The target is a helix-turn-helix domain-containing protein from Dickeya: MKFHDDIVMDLKKWIASNLSEKIVIDVISERSGYSKWYVQRLFRKVTGITLATYVRQQRLSKASCELINTNHTIAYIALQNGFADQQTFHRVFARYYKQAPSKWRKNQSAGRG

We start from this antibody Fv: VH: QVQLTESGPGLVAPSQSLSITCTVSGFSLTDYALHWVRQPPGKGLEWLVVISFFGSTGYNSALKSRLSISKDNSKSQVFLKMNSLQTDDTAMYYCARGYGDEYWGQGTTLTVSS VL: DIELTQSPATLSVTPGDSVSLSCRASQSVGPVLHWYQQKSHESPRLLIKYASELESGIPSRFSGSGSGTDFTLSINSVETEDFGMYFCQQVHSGPYTFGGGTKLEIK

Here is the predicted structure of the unmutated complex.
Amino acid sequence: MKFHDDIVMDLKKWIASNLSEKIVIDVISERSGYSKWYVQRLFRKVTGITLATYVRQQRLSKASCELINTNHTIAYIALQNGFADQQTFHRVFARYYKQAPSKWRKNQSAGRG
Amino acid sequence: QVQLTESGPGLVAPSQSLSITCTVSGFSLTDYALHWVRQPPGKGLEWLVVISFFGSTGYNSALKSRLSISKDNSKSQVFLKMNSLQTDDTAMYYCARGYGDEYWGQGTTLTVSS
Amino acid sequence: DIELTQSPATLSVTPGDSVSLSCRASQSVGPVLHWYQQKSHESPRLLIKYASELESGIPSRFSGSGSGTDFTLSINSVETEDFGMYFCQQVHSGPYTFGGGTKLEIK
Repeated sequence: MKFHDDIVMDLKKWIASNLSEKIVIDVISERSGYSKWYVQRLFRKVTGITLATYVRQQRLSKASCELINTNHTIAYIALQNGFADQQTFHRVFARYYKQAPSKWRKNQSAGRG
Repeated sequence: QVQLTESGPGLVAPSQSLSITCTVSGFSLTDYALHWVRQPPGKGLEWLVVISFFGSTGYNSALKSRLSISKDNSKSQVFLKMNSLQTDDTAMYYCARGYGDEYWGQGTTLTVSS
Repeated sequence: DIELTQSPATLSVTPGDSVSLSCRASQSVGPVLHWYQQKSHESPRLLIKYASELESGIPSRFSGSGSGTDFTLSINSVETEDFGMYFCQQVHSGPYTFGGGTKLEIK
């Protein structure tokens, strides 16, 4: 259904622009006009992943860019991207990117994401 | 203070089109979705349509071919249009913000009669 | 579409009685069902969200229970202001649908 695709794409755009804030399911429900249960099912149906997984992936992507483009500490970047501590960030980042954050910063070159 | 106010034509002949407006205050349409719900006299409630904060829309499947919804964020207005009206479209029409937030308009009556 | 069947259609009671209103869904909606009250010439008022969650400002004599297909709204010791229509609504899947209502009236 075209509406289901449209609302999910709008939510993805909004999430990507609001990563520094707590993304609360109640706000998503009010903005979309759908219940907390329905909006999460729609998101998974259209994208193939959960809303929570999408938020985490977007935060990791932002952190990966900050590691390359700034000289901020890894601890600072972890906290700025909503991770409880550097240890949690390191584990989640390494699982997703197959490299530790420090190695990512050191080894990163154009075209290697 | 949050307020929603519906306005519409009151009386319309069969086969004509309905256009009703929900004017809101106390919040921005860029932050909230709005719904339309109708209630025939002495009968239950029927959900019609939603428009999201970004303007995406969802419709009651039985009425989708006859309904459209749009909004003007700068005027704080949401517009409901319904084509090919019949006498069983006679109802009170409400706009509402959410379904966990007790913000409903007072409704506007539409009578479809020759 | 998910149909909601409310019973009884009319319930005649004396103030002080305790009552239960039934809502049955044509397929499972989990706990994702709301209850509304509507008094004569007024807009609907949300009472219970997500089957059992009492809305802020609603008296504690109202409670909700159920999950899946069978839901109950209970009113412990009905007061004169409680007479009116009661509707259930599923918000599990679009299009959202309402039950046909139960009229609570004075005996």

Every structure and binding outcome here is a computer prediction, not a measurement.

Let's begin with heavy-chain Thr57 to Ala, numbering sequentially along each chain. This threonine sits in CDR-H2 and only grazes the target's Phe3. The variant is a better predicted binder and becomes the current lead. The alanine brushes target Ile7 as well as Phe3, though such faint contacts hardly explain the gain.

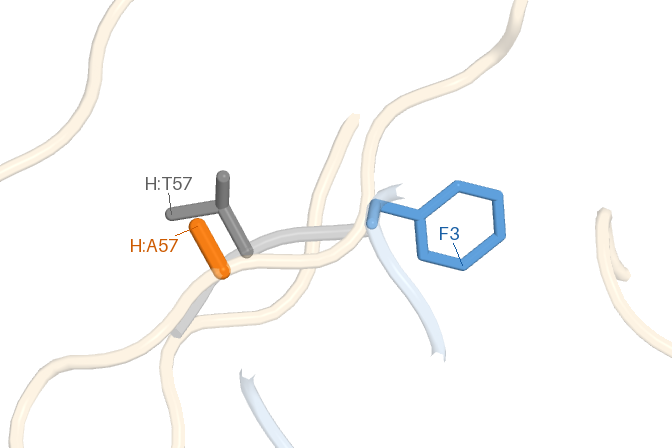
Heavy-chain Thr57 to Ala beside target Phe3, with the old side chain in gray, the new one in orange and the target in blue. Only one of the repeated predictions is pictured each time, with dashes for its possible hydrogen bonds; the discussion ignores those that don't recur across predictions.

Now take light-chain Tyr96 to Thr, in CDR-L3, where the tyrosine hydrogen-bonds to the backbone of target Ser35. Predicted binding is about the same, so we keep the current lead. The threonine makes no lasting contact, and light-chain Gly94 loses its backbone hydrogen bond to target Tyr38. Apparently the interface can spare these bonds.

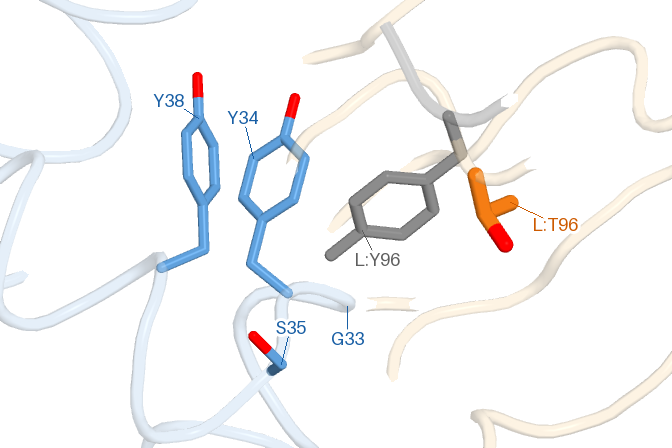
Light-chain Tyr96 to Thr, with target Tyr34, Ser35 and Tyr38.

In CDR-H1 we have heavy-chain Ala33 to Gln. The alanine's backbone hydrogen-bonds to the backbone of target Glu30. This is a far poorer predicted binder, and it cannot be placed reliably on the target. With the backbones so close, there is probably no room for a long side chain.

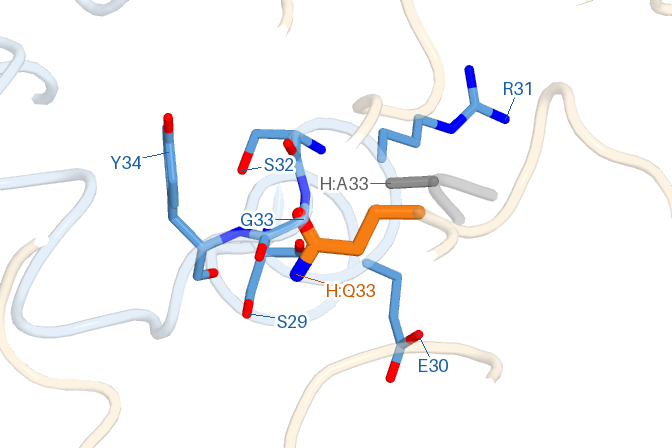
Heavy-chain Ala33 to Gln, overlaid on the current lead's pose, with target Ser29 through Tyr34.

Nearby is heavy-chain Thr30 to Ala, at a position that lightly touches target Arg31. The variant is neither a better nor a poorer predicted binder, and the edit is left behind. The alanine's backbone does form a hydrogen bond to that arginine, but it seems to add little.

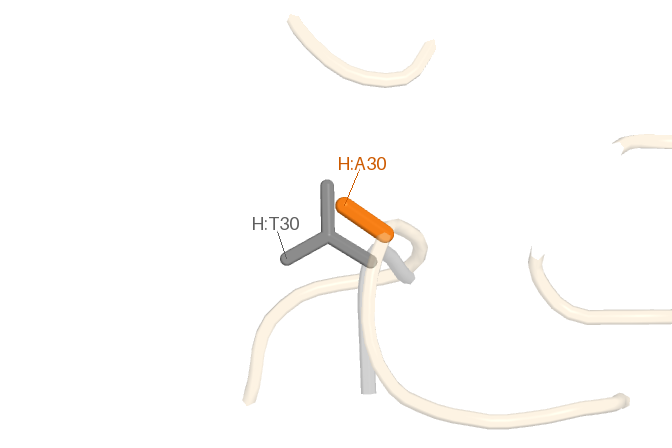
Heavy-chain Thr30 to Ala, with no target residue near enough to draw.

What about heavy-chain Phe53 to Glu? This CDR-H2 ring lies against target Trp14 and Arg31, and its backbone hydrogen-bonds to the arginine's backbone. We get a much poorer predicted binder, with no trustworthy bound structure. Glutamate could in principle pair with arginine, but that likely cannot replace the packing of a broad, nonpolar ring.

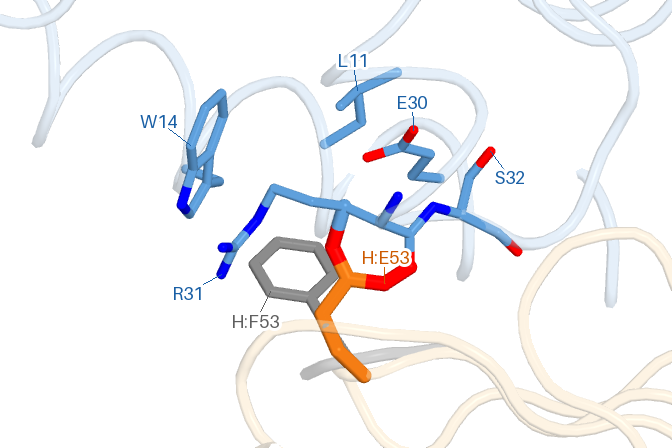
Heavy-chain Phe53 to Glu, with target Leu11, Trp14 and Arg31.

Over in CDR-L2, the edit is light-chain Tyr50 to Phe, which removes just the hydroxyl from a ring resting on target Trp37. The result is a far poorer predicted binder whose placement is uncertain. In the starting design this tyrosine hydrogen-bonds to the backbone of target Lys36, so the hydroxyl may matter. That bond isn't seen in the current lead, however, so the explanation is tentative.

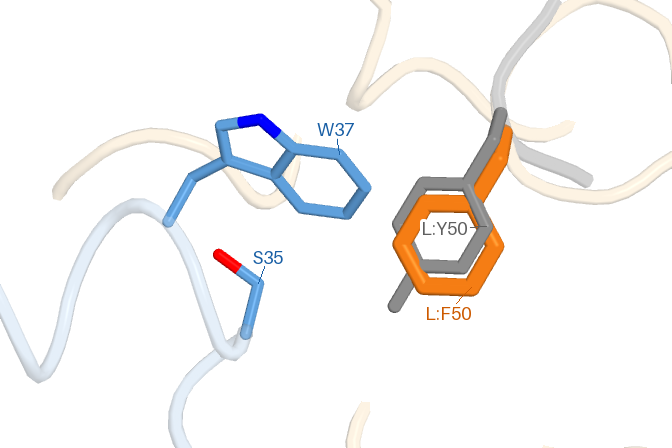
Light-chain Tyr50 to Phe, overlaid on the current lead's pose, with target Ser35 and Trp37.

Next comes heavy-chain Val50 to Glu, in CDR-H2. The valine nestles against Gly33 and Tyr34 in a loop of the target. The variant is a much poorer predicted binder and finds no convincing way to dock. Burying a charge there without a partner is the likely cost.

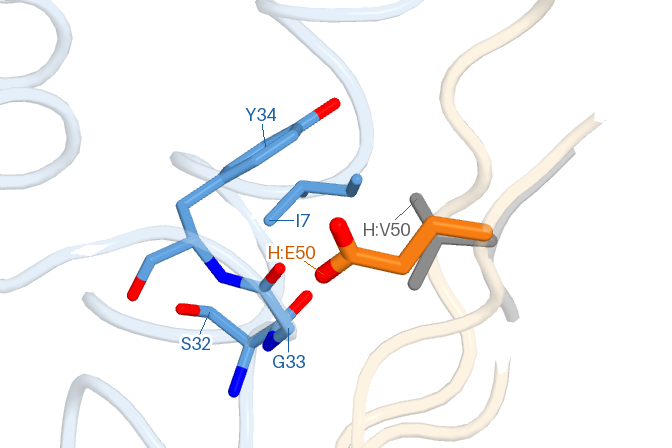
Heavy-chain Val50 to Glu, overlaid on the current lead's pose, with target Ile7, Gly33 and Tyr34.

We return to the ring against target Trp14 and Arg31, with heavy-chain Phe53 to Leu. This too is a far poorer predicted binder, with no dependable contacts to inspect. Since leucine is nonpolar and still cannot substitute, the site probably needs the size and flat face of an aromatic ring.

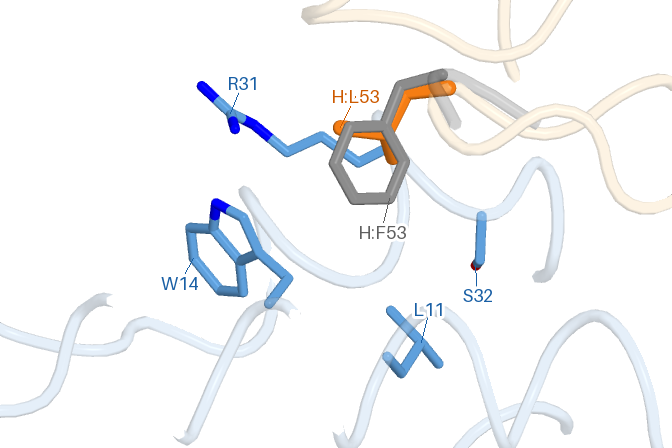
Heavy-chain Phe53 to Leu, overlaid on the current lead's pose, with target Leu11, Trp14 and Arg31.

Further along CDR-H2 is heavy-chain Ser56 to Ile. The serine sits against Asp6 and Ile7 on a target helix. It hydrogen-bonds to the Asp6 backbone, and to target Asp10 through both its side chain and its backbone. Isoleucine gives a much poorer predicted binder, with no settled position on the target. It adds bulk and removes the hydroxyl, and either could disrupt this polar network.

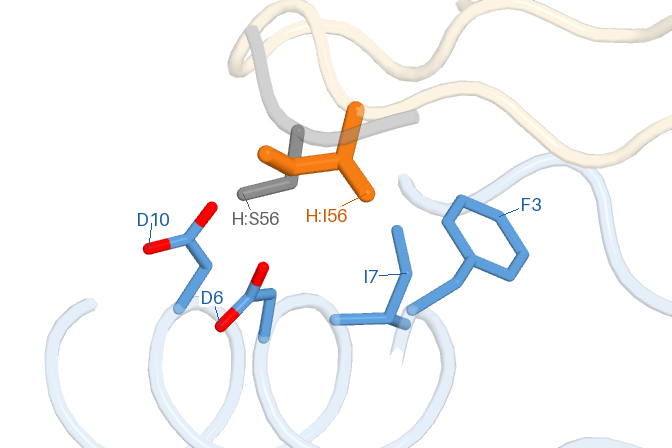
Heavy-chain Ser56 to Ile, with target Asp6, Ile7 and Asp10.

Now consider heavy-chain Ala33 to Val, a smaller step than glutamine at the residue that bonds to the backbone of target Glu30. Again we have a far poorer predicted binder that cannot be positioned with confidence. Polar and nonpolar replacements both suffer, which points to size as the constraint.

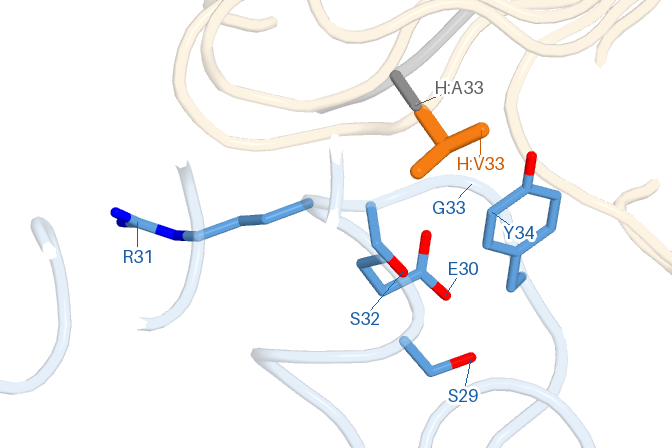
Heavy-chain Ala33 to Val, overlaid on the current lead's pose, with target Ser29 through Tyr34.

Heavy-chain Val50 to Ile adds one carbon to the side chain facing target Gly33 and Tyr34. It makes a poorer predicted binder, though less drastically than glutamate. The isoleucine still meets both residues, but heavy-chain His35, Ser52 and Ser56 lose their packing against target Gly33, Ser32 and Asp6, respectively. The extra bulk may be propping the surfaces apart.

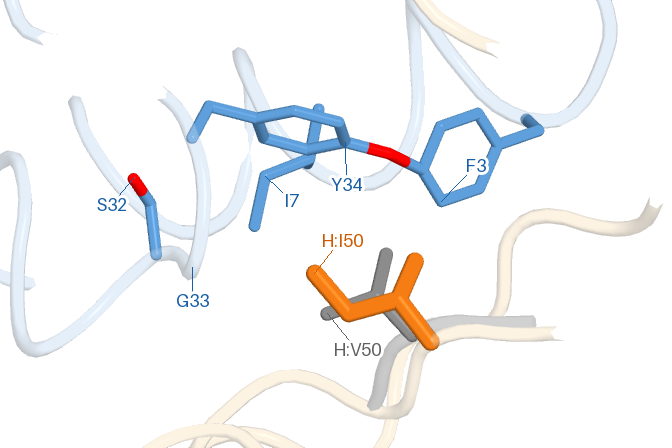
Heavy-chain Val50 to Ile, with target Ser32, Gly33 and Tyr34.

Moving to CDR-H3, we have heavy-chain Gly98 to Asp. The glycine just skims target Glu30 and Gly33. This variant is a much poorer predicted binder, and its bound arrangement is unclear. Plausibly the aspartate crowds the site, repels the glutamate or distorts a loop that depends on glycine's flexibility.

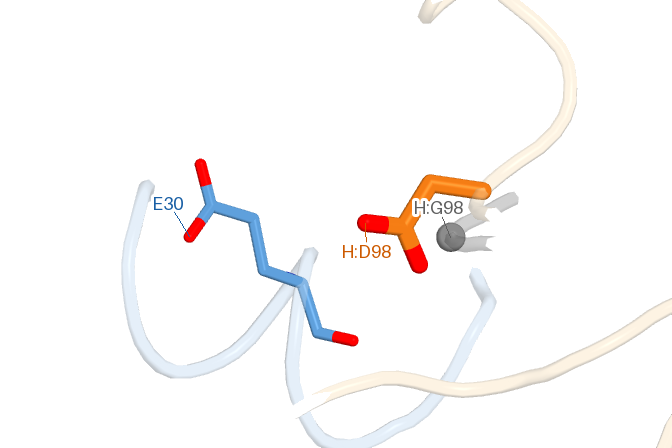
Heavy-chain Gly98 to Asp, with target Glu30.

Heavy-chain Ser56 to Gly removes the side chain that engages target Asp6, Ile7 and Asp10. Out comes a far poorer predicted binder, with no reliable fit to the target. Crowding cannot explain this one. Glycine and isoleucine both lack the hydroxyl, so its hydrogen bonds are probably what counts.

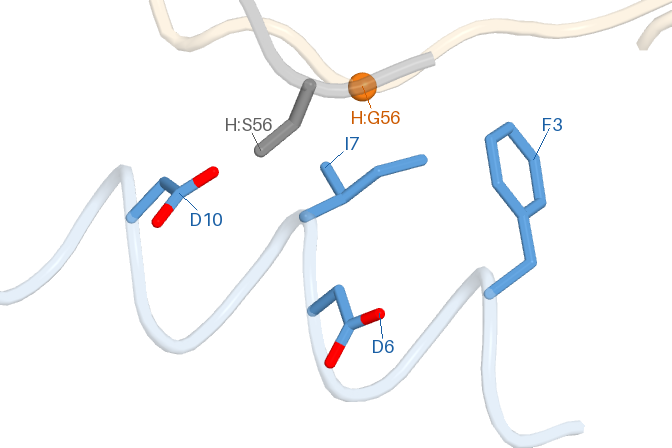
Heavy-chain Ser56 to Gly, with target Asp6, Ile7 and Asp10.

Back in CDR-H3, take heavy-chain Tyr99 to Ser. The tyrosine spreads across target Ser29, Gly33, Tyr34 and Ser35. The variant is a better predicted binder, so this edit joins heavy-chain Ala57 in the current lead. The serine stays against target Tyr34 and gains a hydrogen bond to target Ser29. A small polar group may suit this spot better than a bulky ring, even though it touches less.

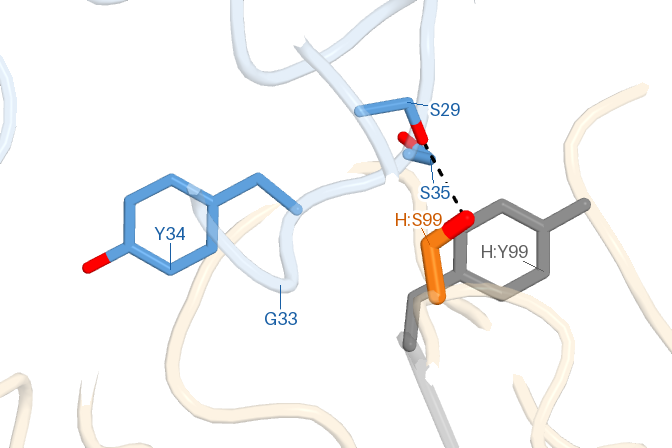
Heavy-chain Tyr99 to Ser, with target Ser29, Gly33, Tyr34 and Ser35.

From there we try heavy-chain Phe54 to Arg, in CDR-H2, where the ring leans on target Asp10 and Trp14. This gives a better predicted binder, which takes over as the current lead. The arginine lies against Asp10 and gives up the Trp14 packing. Its positive charge may complement this acidic stretch of helix, although no salt bridge appears in this variant.

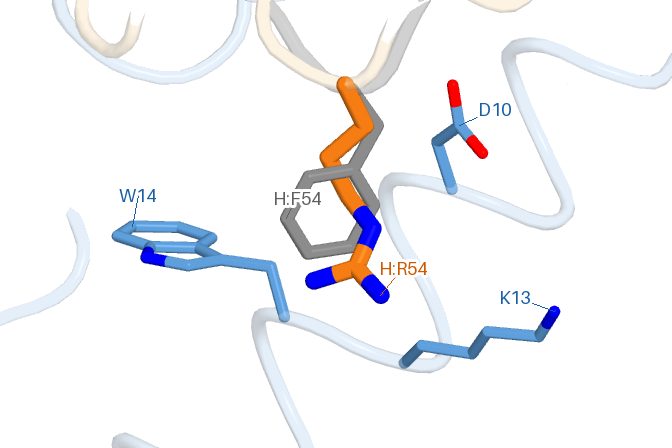
Heavy-chain Phe54 to Arg, with target Asp10, Lys13 and Trp14.

In the same loop is heavy-chain Ser52 to Thr. In the current lead, the serine contacts target Ile7 and hydrogen-bonds to target Asp10. The variant is a poorer predicted binder, so serine stays. Threonine keeps those contacts and adds target Ser32, while heavy-chain Val50 picks up target Tyr34. Heavy-chain Arg54 gains a salt bridge to Asp10 but comes near the target's positive Lys13, and heavy-chain Ser56 loses its backbone hydrogen bond to Asp10. That repulsion and the lost bond may outweigh the gains.

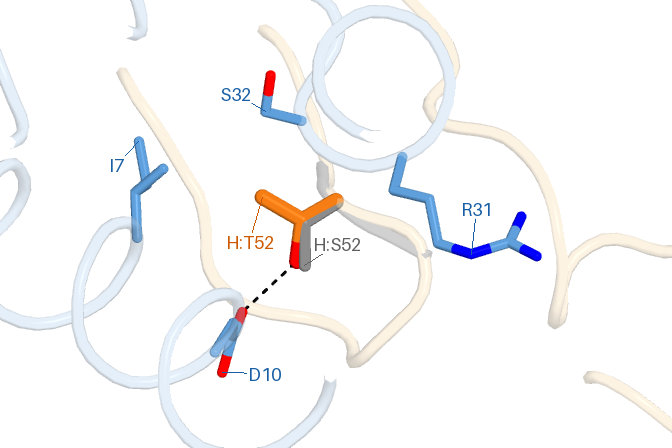
Heavy-chain Ser52 to Thr, with target Ile7, Asp10 and Ser32.

The best design therefore carries three heavy-chain edits: Thr57 to Ala, Tyr99 to Ser and Phe54 to Arg. It is a far better predicted binder than the start, with moderate confidence in its modelled interface.

Here is its sequence: VH: QVQLTESGPGLVAPSQSLSITCTVSGFSLTDYALHWVRQPPGKGLEWLVVISFRGSAGYNSALKSRLSISKDNSKSQVFLKMNSLQTDDTAMYYCARGSGDEYWGQGTTLTVSS VL: DIELTQSPATLSVTPGDSVSLSCRASQSVGPVLHWYQQKSHESPRLLIKYASELESGIPSRFSGSGSGTDFTLSINSVETEDFGMYFCQQVHSGPYTFGGGTKLEIK

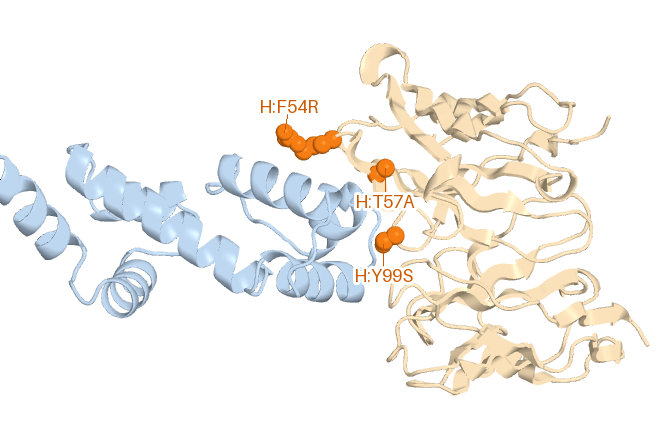
The whole final complex, with the target in pale blue, the binder in pale orange and the changed side chains as orange spheres.

So what does this target want? On the heavy chain, the predictions favor aromatic Phe53 against target Trp14 and Arg31, and small hydroxyl side chains, Ser52 and Ser56, at target Asp10. Along target Glu30 through Tyr34, they favor keeping heavy-chain Ala33, Val50 and Gly98 compact. They also prefer alanine at heavy-chain 57, arginine at 54 beside the acidic patch, and serine at 99 within reach of target Ser29. Light-chain Tyr50, beside target Trp37, appears to need its hydroxyl, whereas light-chain Tyr96 tolerates threonine.

The predictions argue against adding bulk where the fit is close, placing acidic side chains at heavy-chain 50, 53 or 98, and assuming that a conservative swap is harmless.